# Changing an antibody's loops against a bacterial acyl carrier protein

The target is a bacterial acyl carrier protein: MEQKIINILSEIKEDETLKNSLSSDSKIIDKVGLDSLQMINFILMVEEAFNIEIDYEEFDFDYLESINSFCNFLKAI

The starting antibody Fv, numbered sequentially along each chain: VH: EVQLVESGGGLVQPGGSLRLSCAASGFTLKKYNMHWVRQAPGKGLEWLGEIFPILGIIDYADSVKGRFTISADTSKNTAYLQMNSLRAEDTAVYYCARLRHSRRYLALDYWGQGTLVTVSS VL: DIQMTQSPSSLSASVGDRVTITCRASQDIRNYLAWYQQKPGKAPKLLIYSADTLQSGVPSRFSGSGSGTDFTLTISSLQPEDFATYYCQQIYRLPLTFGQGTKVEIK

Computed backbone of the complex, before any changes:
Amino acid sequence: MEQKIINILSEIKEDETLKNSLSSDSKIIDKVGLDSLQMINFILMVEEAFNIEIDYEEFDFDYLESINSFCNFLKAI
Amino acid sequence: EVQLVESGGGLVQPGGSLRLSCAASGFTLKKYNMHWVRQAPGKGLEWLGEIFPILGIIDYADSVKGRFTISADTSKNTAYLQMNSLRAEDTAVYYCARLRHSRRYLALDYWGQGTLVTVSS
Amino acid sequence: DIQMTQSPSSLSASVGDRVTITCRASQDIRNYLAWYQQKPGKAPKLLIYSADTLQSGVPSRFSGSGSGTDFTLTISSLQPEDFATYYCQQIYRLPLTFGQGTKVEIK
Repeated sequence: MEQKIINILSEIKEDETLKNSLSSDSKIIDKVGLDSLQMINFILMVEEAFNIEIDYEEFDFDYLESINSFCNFLKAI
Repeated sequence: EVQLVESGGGLVQPGGSLRLSCAASGFTLKKYNMHWVRQAPGKGLEWLGEIFPILGIIDYADSVKGRFTISADTSKNTAYLQMNSLRAEDTAVYYCARLRHSRRYLALDYWGQGTLVTVSS
Repeated sequence: DIQMTQSPSSLSASVGDRVTITCRASQDIRNYLAWYQQKPGKAPKLLIYSADTLQSGVPSRFSGSGSGTDFTLTISSLQPEDFATYYCQQIYRLPLTFGQGTKVEIK
């Protein structure tokens, strides 16, 4: 799960170095930084990669604190 | 049924201010990325900016950054465009539009009817 | 910024004709392209998203194709109600940008 998230972030940022620099405890918001369209595309690519649907009414910005916290949110779906 | 209704357009002098409203119905505006687009008479479409209320994200086109402010009141299901320091080139029909970002596609799927802003002395 | 260039700027065609409009992006936008129809005095209406997928309720005579930088909107048999201006739009990166439009006139 985590490696797919890292690969998606690398693709969105167009930065292959993220595949080597990001880990489970990396802070998505602080370290990666996404604008609104990048965030929308990130969520959509995640939905496609894991065949899930993310309900934005249940979405909390705190889930994006780290790759690990985001993965925990996804597992709870 | 999804509906977007712009209001607040009118005639204003250069240097003036105007606030446009985009009232949404049939969906929860907080959950959607909302966009403002304008069209000068006889011209094409120009993107102005967006707000994604649940994520707390707002972005602007360079042409309006510093003069225009986008906001939302999620309790009223309404987005706003505050326009300050208006110029003649801001004369246009102003649209709000919803970004659909569900499963496998992105598009501005619903548009309001538009509201005309005329900046003239 | 990603520039979107449409061709032609305008065209005239007869009812029943096959009409083709092209759109070129200044960089690779994958399939993140939408087509809109706008009639005089009306808001734009979504026709096609993801380059090739028809929006619900859009007649099957409309089709889209392409990926990367080159995209095409086709009307297989032009009808009188298809008199409009057509816009392509990239939704790959901010700022969102539109083509300059193609005005389709019925002879």

All structures and binding effects described here come from computational prediction, and none has been measured.

## CDR-H2 and CDR-H3

The first mutant carries VH E50R, which reverses a charge in CDR-H2. The starting design cannot be placed on the target with confidence, so Glu50 has no known partner. The predicted effect is negative. The mutant's placement is just as uncertain, leaving no contacts to explain the result. The starting design remains the parent sequence, the best design so far and the one each new mutant is built from and compared with.

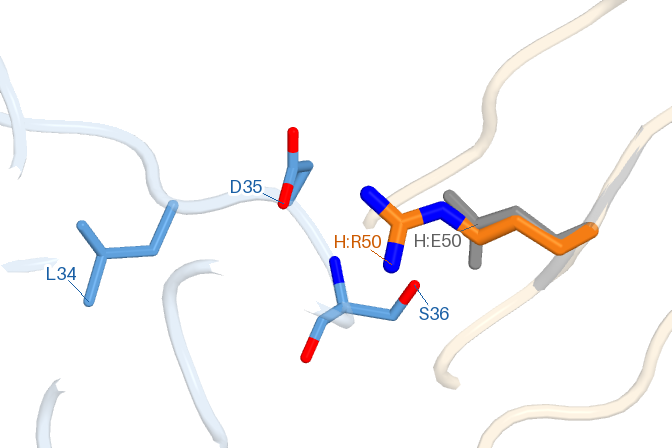
VH E50R near target Leu34, Asp35 and Ser36, with the old binder overlaid on the new pose, the old side chain in gray, the new one in orange and target residues in blue. Each close-up shows one of several predicted models, with close polar atoms joined by dashes; the discussion ignores those that don't recur across predictions.

VH G56R puts a long, positively charged side chain on the same loop, where Gly56 likewise has no reliable contacts. This change is expected to enhance affinity. The model now settles on a pose, with VH Arg56 lying against target Phe61. Arginine's aliphatic stem and flat guanidinium group both suit an aromatic ring, and its charge may also help on this acidic protein. G56R joins the parent sequence.

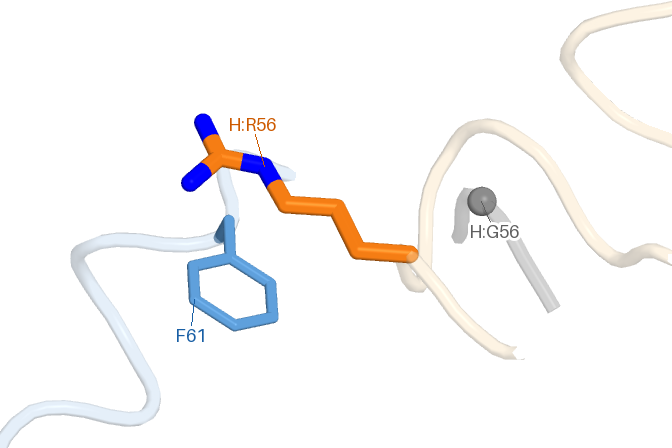
VH G56R beside target Phe61.

In CDR-H3, VH L106V shortens a leucine that only grazes target Ile40. The predicted effect on binding is negative, and Leu106 stays. The valine makes a marginal contact with target Leu44 instead, while VH Phe52 loses its contact with target Tyr56. A shorter, beta-branched residue may shift the fit enough to disturb the neighboring loop.

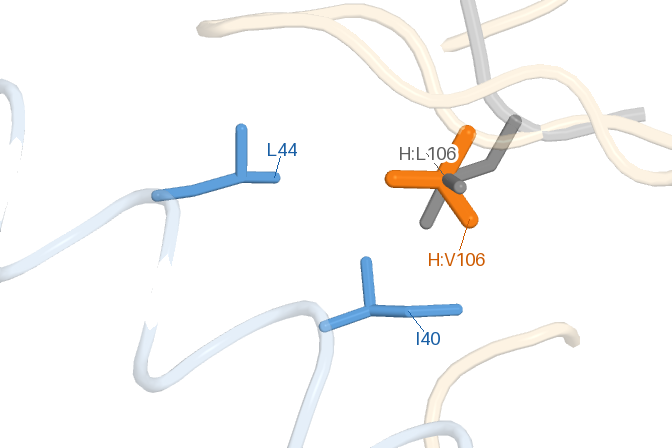
VH L106V with target Ile40 and Leu44.

VH R103T replaces another CDR-H3 residue, an arginine that just brushes target Leu44. Predicted affinity is essentially unchanged. The threonine finds no lasting partner, but the surrounding contacts rearrange. VH Tyr32 gains a hydrogen bond to target Glu57, and VH Leu106 settles against target Ile40. Meanwhile, VH Lys31 loses its salt bridge and packing with Glu57, and VH Phe52 lets go of Ile40. These gains and losses may cancel, and the parent sequence keeps Arg103.

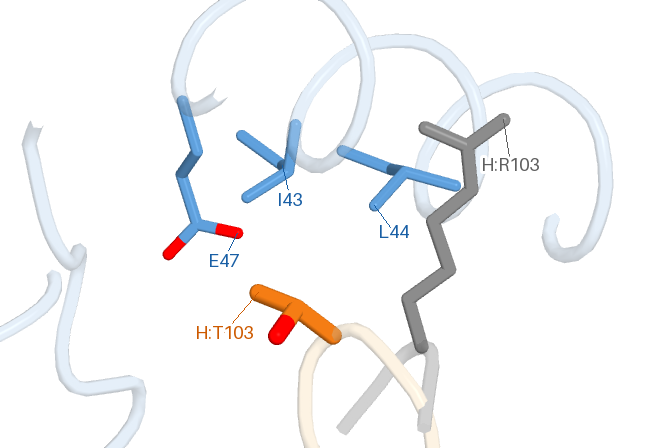
VH R103T near target Ile43, Leu44 and Glu47, with the old binder overlaid on the new pose.

Back in CDR-H2, VH F52L removes an aromatic ring that rests against target Ile40 and Tyr56. The change is expected to reduce affinity and is not kept. With leucine here, the complex no longer has a dependable pose. Leucine is still hydrophobic, so the position probably needs the size or flat shape of the ring as well.

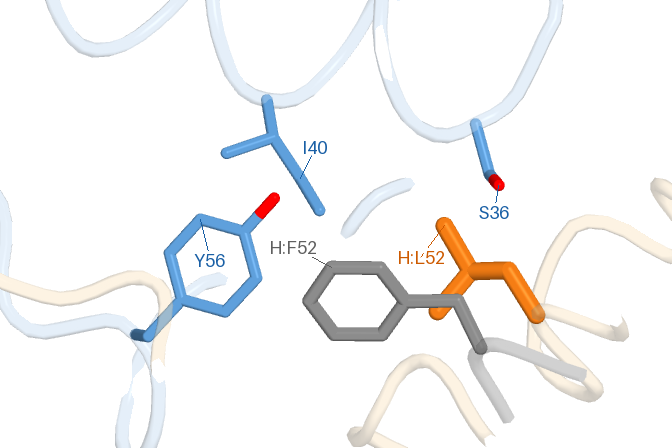
VH F52L with target Ser36, Ile40 and Tyr56.

## CDR-L3 and the base of CDR-H3

VL R93Y changes a CDR-L3 arginine that forms a salt bridge with Glu14, in a loop of the target. The predicted effect is neutral, so Arg93 remains. The tyrosine hydrogen-bonds to the same glutamate, and VL Tyr32 picks up a contact with target Asn41. Either these make up for the salt bridge, or the bridge contributes little to begin with.

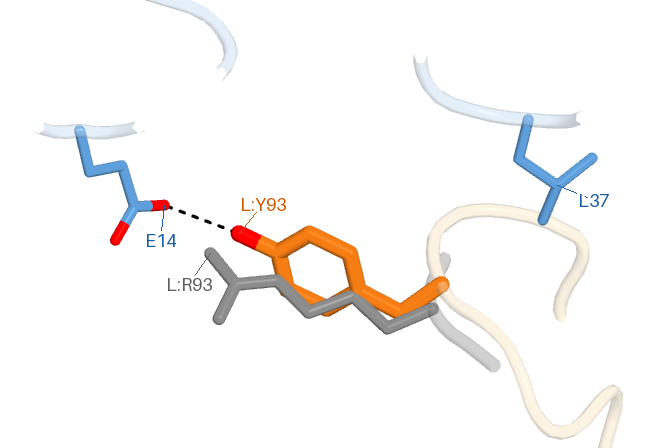
VL R93Y with target Glu14 and Leu37.

VH L99G strips the side chain from a leucine near the start of CDR-H3 that makes only glancing contact with target Leu37 and Ile40. For this mutant the predicted effect is negative, and the parent sequence stands. The antibody can no longer be placed reliably. Such light contacts hardly account for that, so Leu99 may also support the shape of the loop, which a flexible glycine would loosen.

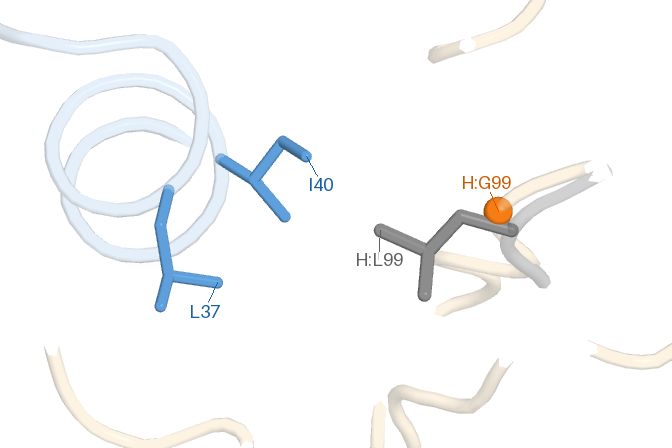
VH L99G with target Leu37 and Ile40.

## CDR-H2 and CDR-H1 at the target's aromatic residues

VH L55F enlarges a CDR-H2 leucine that sits against target Met39 and Phe59. The predicted effect is strongly positive. Phenylalanine keeps both partners and also reaches target Tyr56 and Leu64, while the adjacent VH Ile54 gains a contact with Phe59. The ring seems to fill a hydrophobic pocket that leucine only partly occupies, meeting two aromatic residues as it does so. L55F is carried forward.

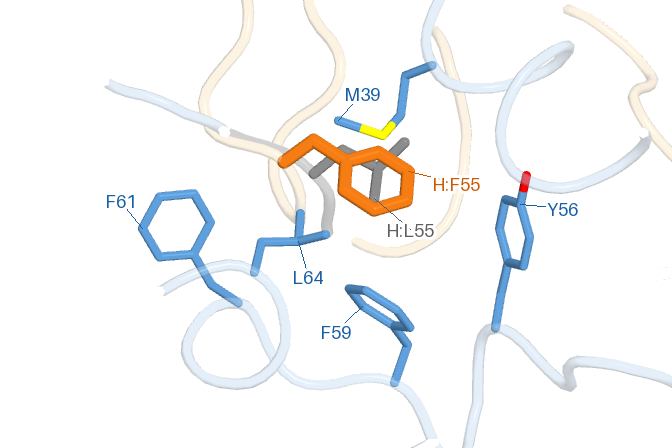
VH L55F among target Met39, Tyr56, Phe59, Phe61 and Leu64.

VH F52Q puts a polar amide in place of the ring that now contacts target Ser36, Ile40 and Tyr56. This is expected to reduce affinity sharply, and Phe52 is retained. Glutamine holds no consistent contact with the target, and a new one between VH Asn33 and target Ile40 does not make up the loss. Taken with the leucine mutant, this suggests that the largely nonpolar surface here needs a broad, flat partner.

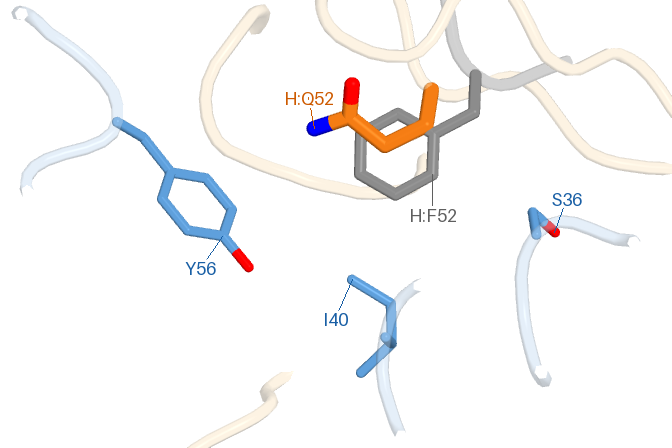
VH F52Q with target Ser36, Ile40 and Tyr56.

The next mutant pairs VH I54L with VH Y105E. Ile54 leans on target Phe59, whereas Tyr105, in CDR-H3, has no persistent partner on the target. Together the changes are expected to enhance affinity, and both enter the parent sequence. Leu54 still contacts Phe59, Glu105 stays clear of the target, and VH Lys31 gains a hydrogen bond to the backbone of Phe59. Leucine's different branching might seat the loops better, but neither change is tested alone, so the gain cannot be assigned to either.

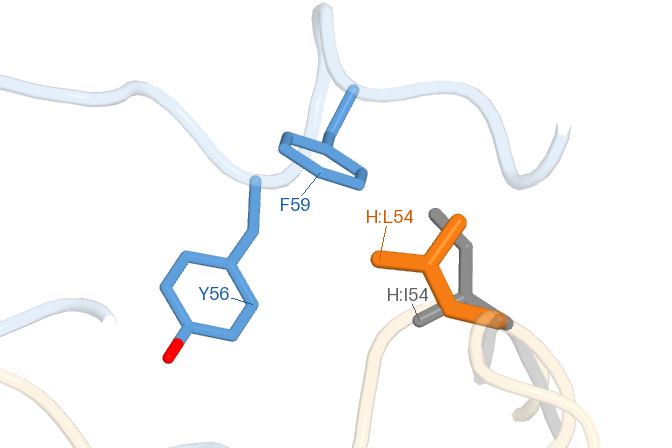
VH I54L with target Tyr56 and Phe59.

In CDR-H1, VH K31I replaces a lysine that hydrogen-bonds to the backbone of target Tyr56 and Phe59 and lies along target Glu57. Here the predicted effect is positive. Isoleucine cannot make those hydrogen bonds, but it keeps the Glu57 contact and adds nonpolar packing with Tyr56. A compact hydrophobic group may gain more here than a flexible lysine, whose charged tip is costly to draw away from water. The parent sequence takes on K31I.

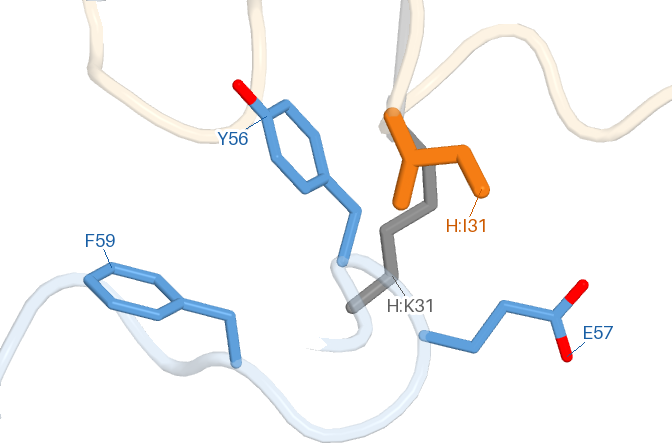
VH K31I with target Tyr56, Glu57 and Phe59.

## The CDR-L3 edge and the aromatic patch

VL R93H again changes the arginine that pairs with target Glu14. Predicted binding stays about level, and the change is not adopted. The smaller, mostly uncharged histidine leaves Glu14 and only skims target Leu37. Since no new hydrogen bond replaces it this time, the salt bridge probably adds little.

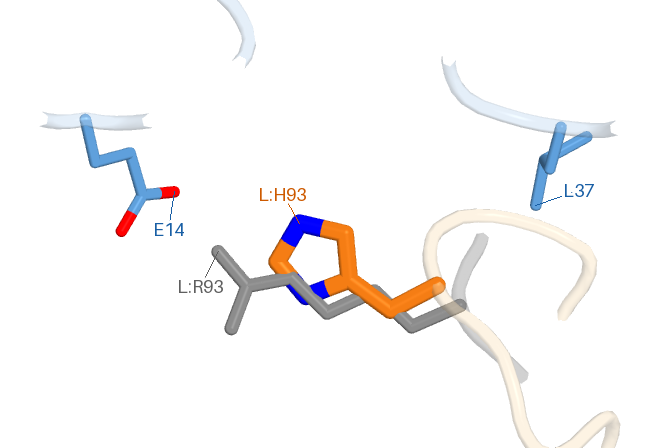
VL R93H with target Glu14 and Leu37.

VH R56G restores the original glycine, removing the side chain that rests on target Phe61. The reversion is expected to reduce affinity, so Arg56 stays. Glycine retains only a faint contact with the ring. This mirrors the earlier result and suggests that covering Phe61 still matters after the neighboring residues have changed.

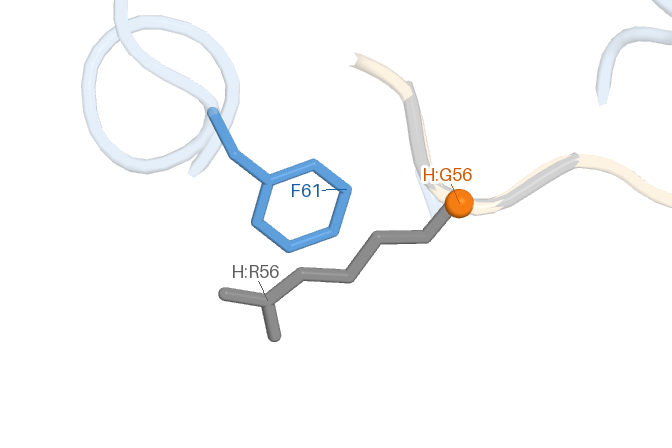
VH R56G beside target Phe61.

VH F55W puts a larger ring system in place of the phenylalanine nestled among target Met39, Tyr56, Phe59 and Leu64. Its predicted effect is negative. Tryptophan keeps all four partners and even adds target Ile40 and Ile43, so lost contacts are not the explanation. The indole may be too bulky to fit without strain, or may bury its polar NH without a partner. The parent sequence keeps Phe55.

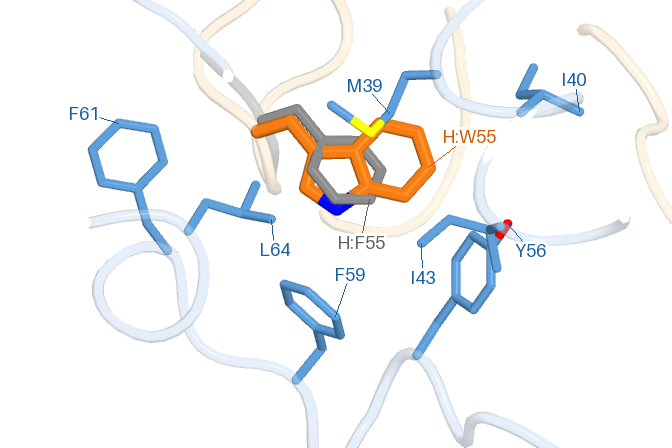
VH F55W among target Met39, Ile40, Ile43, Tyr56, Phe59, Phe61 and Leu64.

VH I31Y and VH L54W introduce two aromatic residues at once. In the parent sequence, Ile31 contacts target Tyr56 and Glu57, and Leu54 contacts target Tyr56 and Phe59. The pair is expected to reduce affinity substantially, and neither change is kept. Tyr31 holds the same partners as isoleucine, while Trp54 keeps Phe59 but trades Tyr56 for target Asp60. VH Phe55 also loses Tyr56, although VH Arg103 gains a salt bridge with target Glu53. The added bulk plausibly pushes CDR-H2 away from Tyr56, though the share due to each change is unknown.

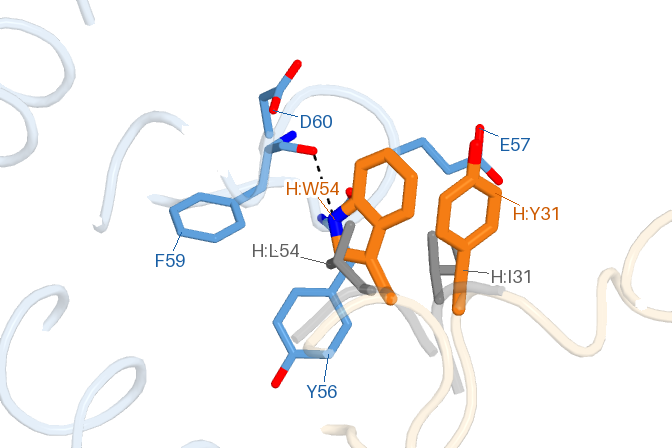
VH L54W and VH I31Y with target Tyr56, Glu57, Phe59 and Asp60.

VL I91V and VL Y92D change two CDR-L3 residues that each make only a light contact with target Leu37. Their combined predicted effect is neutral, and the parent sequence is unchanged. Valine and aspartate touch Leu37 just as lightly, and VL Arg93 loses its salt bridge with target Glu14. This again suggests that these three positions lie at a tolerant edge of the interface.

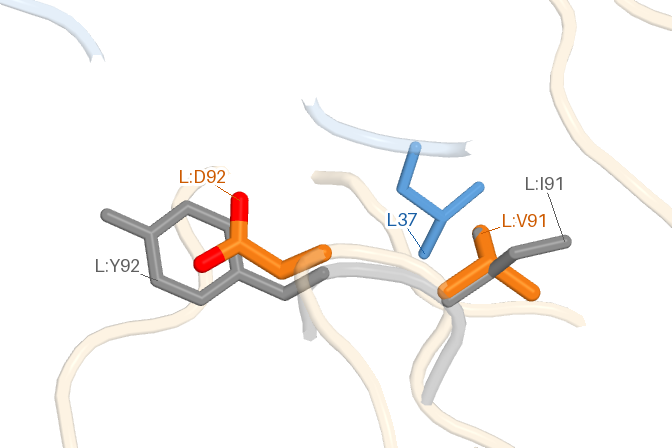
VL I91V and VL Y92D beside target Leu37.

## What the predictions favor

The best design overall carries VH K31I, I54L, L55F, G56R and Y105E, with VL unchanged. It has a confidently modelled interface and is expected to bind far more strongly than the starting design.

Its sequence is: VH: EVQLVESGGGLVQPGGSLRLSCAASGFTLKIYNMHWVRQAPGKGLEWLGEIFPLFRIIDYADSVKGRFTISADTSKNTAYLQMNSLRAEDTAVYYCARLRHSRRELALDYWGQGTLVTVSS VL: DIQMTQSPSSLSASVGDRVTITCRASQDIRNYLAWYQQKPGKAPKLLIYSADTLQSGVPSRFSGSGSGTDFTLTISSLQPEDFATYYCQQIYRLPLTFGQGTKVEIK

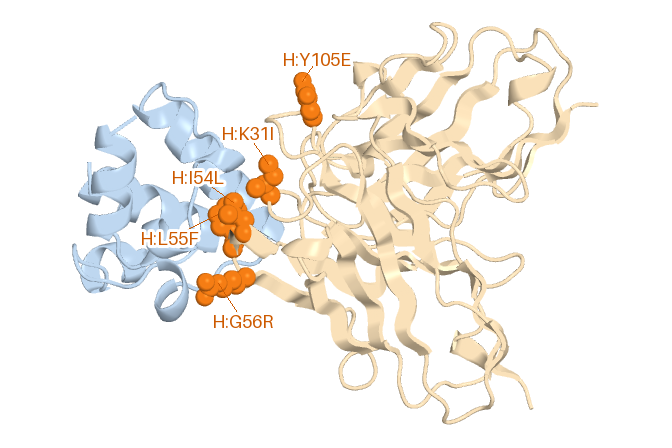
The whole final complex, with the target in pale blue, the binder in pale orange and the side chains that differ from the start as orange spheres.

The predictions favor a binder that uses CDR-H2 to cover the target's hydrophobic surface. Phenylalanine is the preferred residue at VH 55, where it meets target Met39, Tyr56, Phe59 and Leu64, and at VH 52, against target Ser36, Ile40 and Tyr56. Arginine at VH 56 covers target Phe61. Medium-sized aliphatic residues suit VH 31 and 54, beside target Tyr56, although Leu54 is favored only in company with Glu105.

Around this core, VH Asn33 and Glu50 hydrogen-bond to target Ser36. VH Ile57 lies against target Asp35, Ser36 and Met39, VH His101 against target Ile40 and Tyr56, and VL Leu94 against target Asp35 and Leu37. Of these, only position 50 is tested, and glutamate is preferred to arginine. VH 103 and VL 91 to 93 tolerate the changes tried, and the salt bridge to target Glu14 appears dispensable.

The predictions argue against giving up the ring at VH 52, returning VH 56 to glycine, or trimming the leucines at VH 99 and 106. They also disfavor excess bulk, whether tryptophan at VH 55 or large aromatics at VH 31 and 54 together. On this target, the models favor nonpolar side chains sized to fit the surface around Tyr56 and Phe59.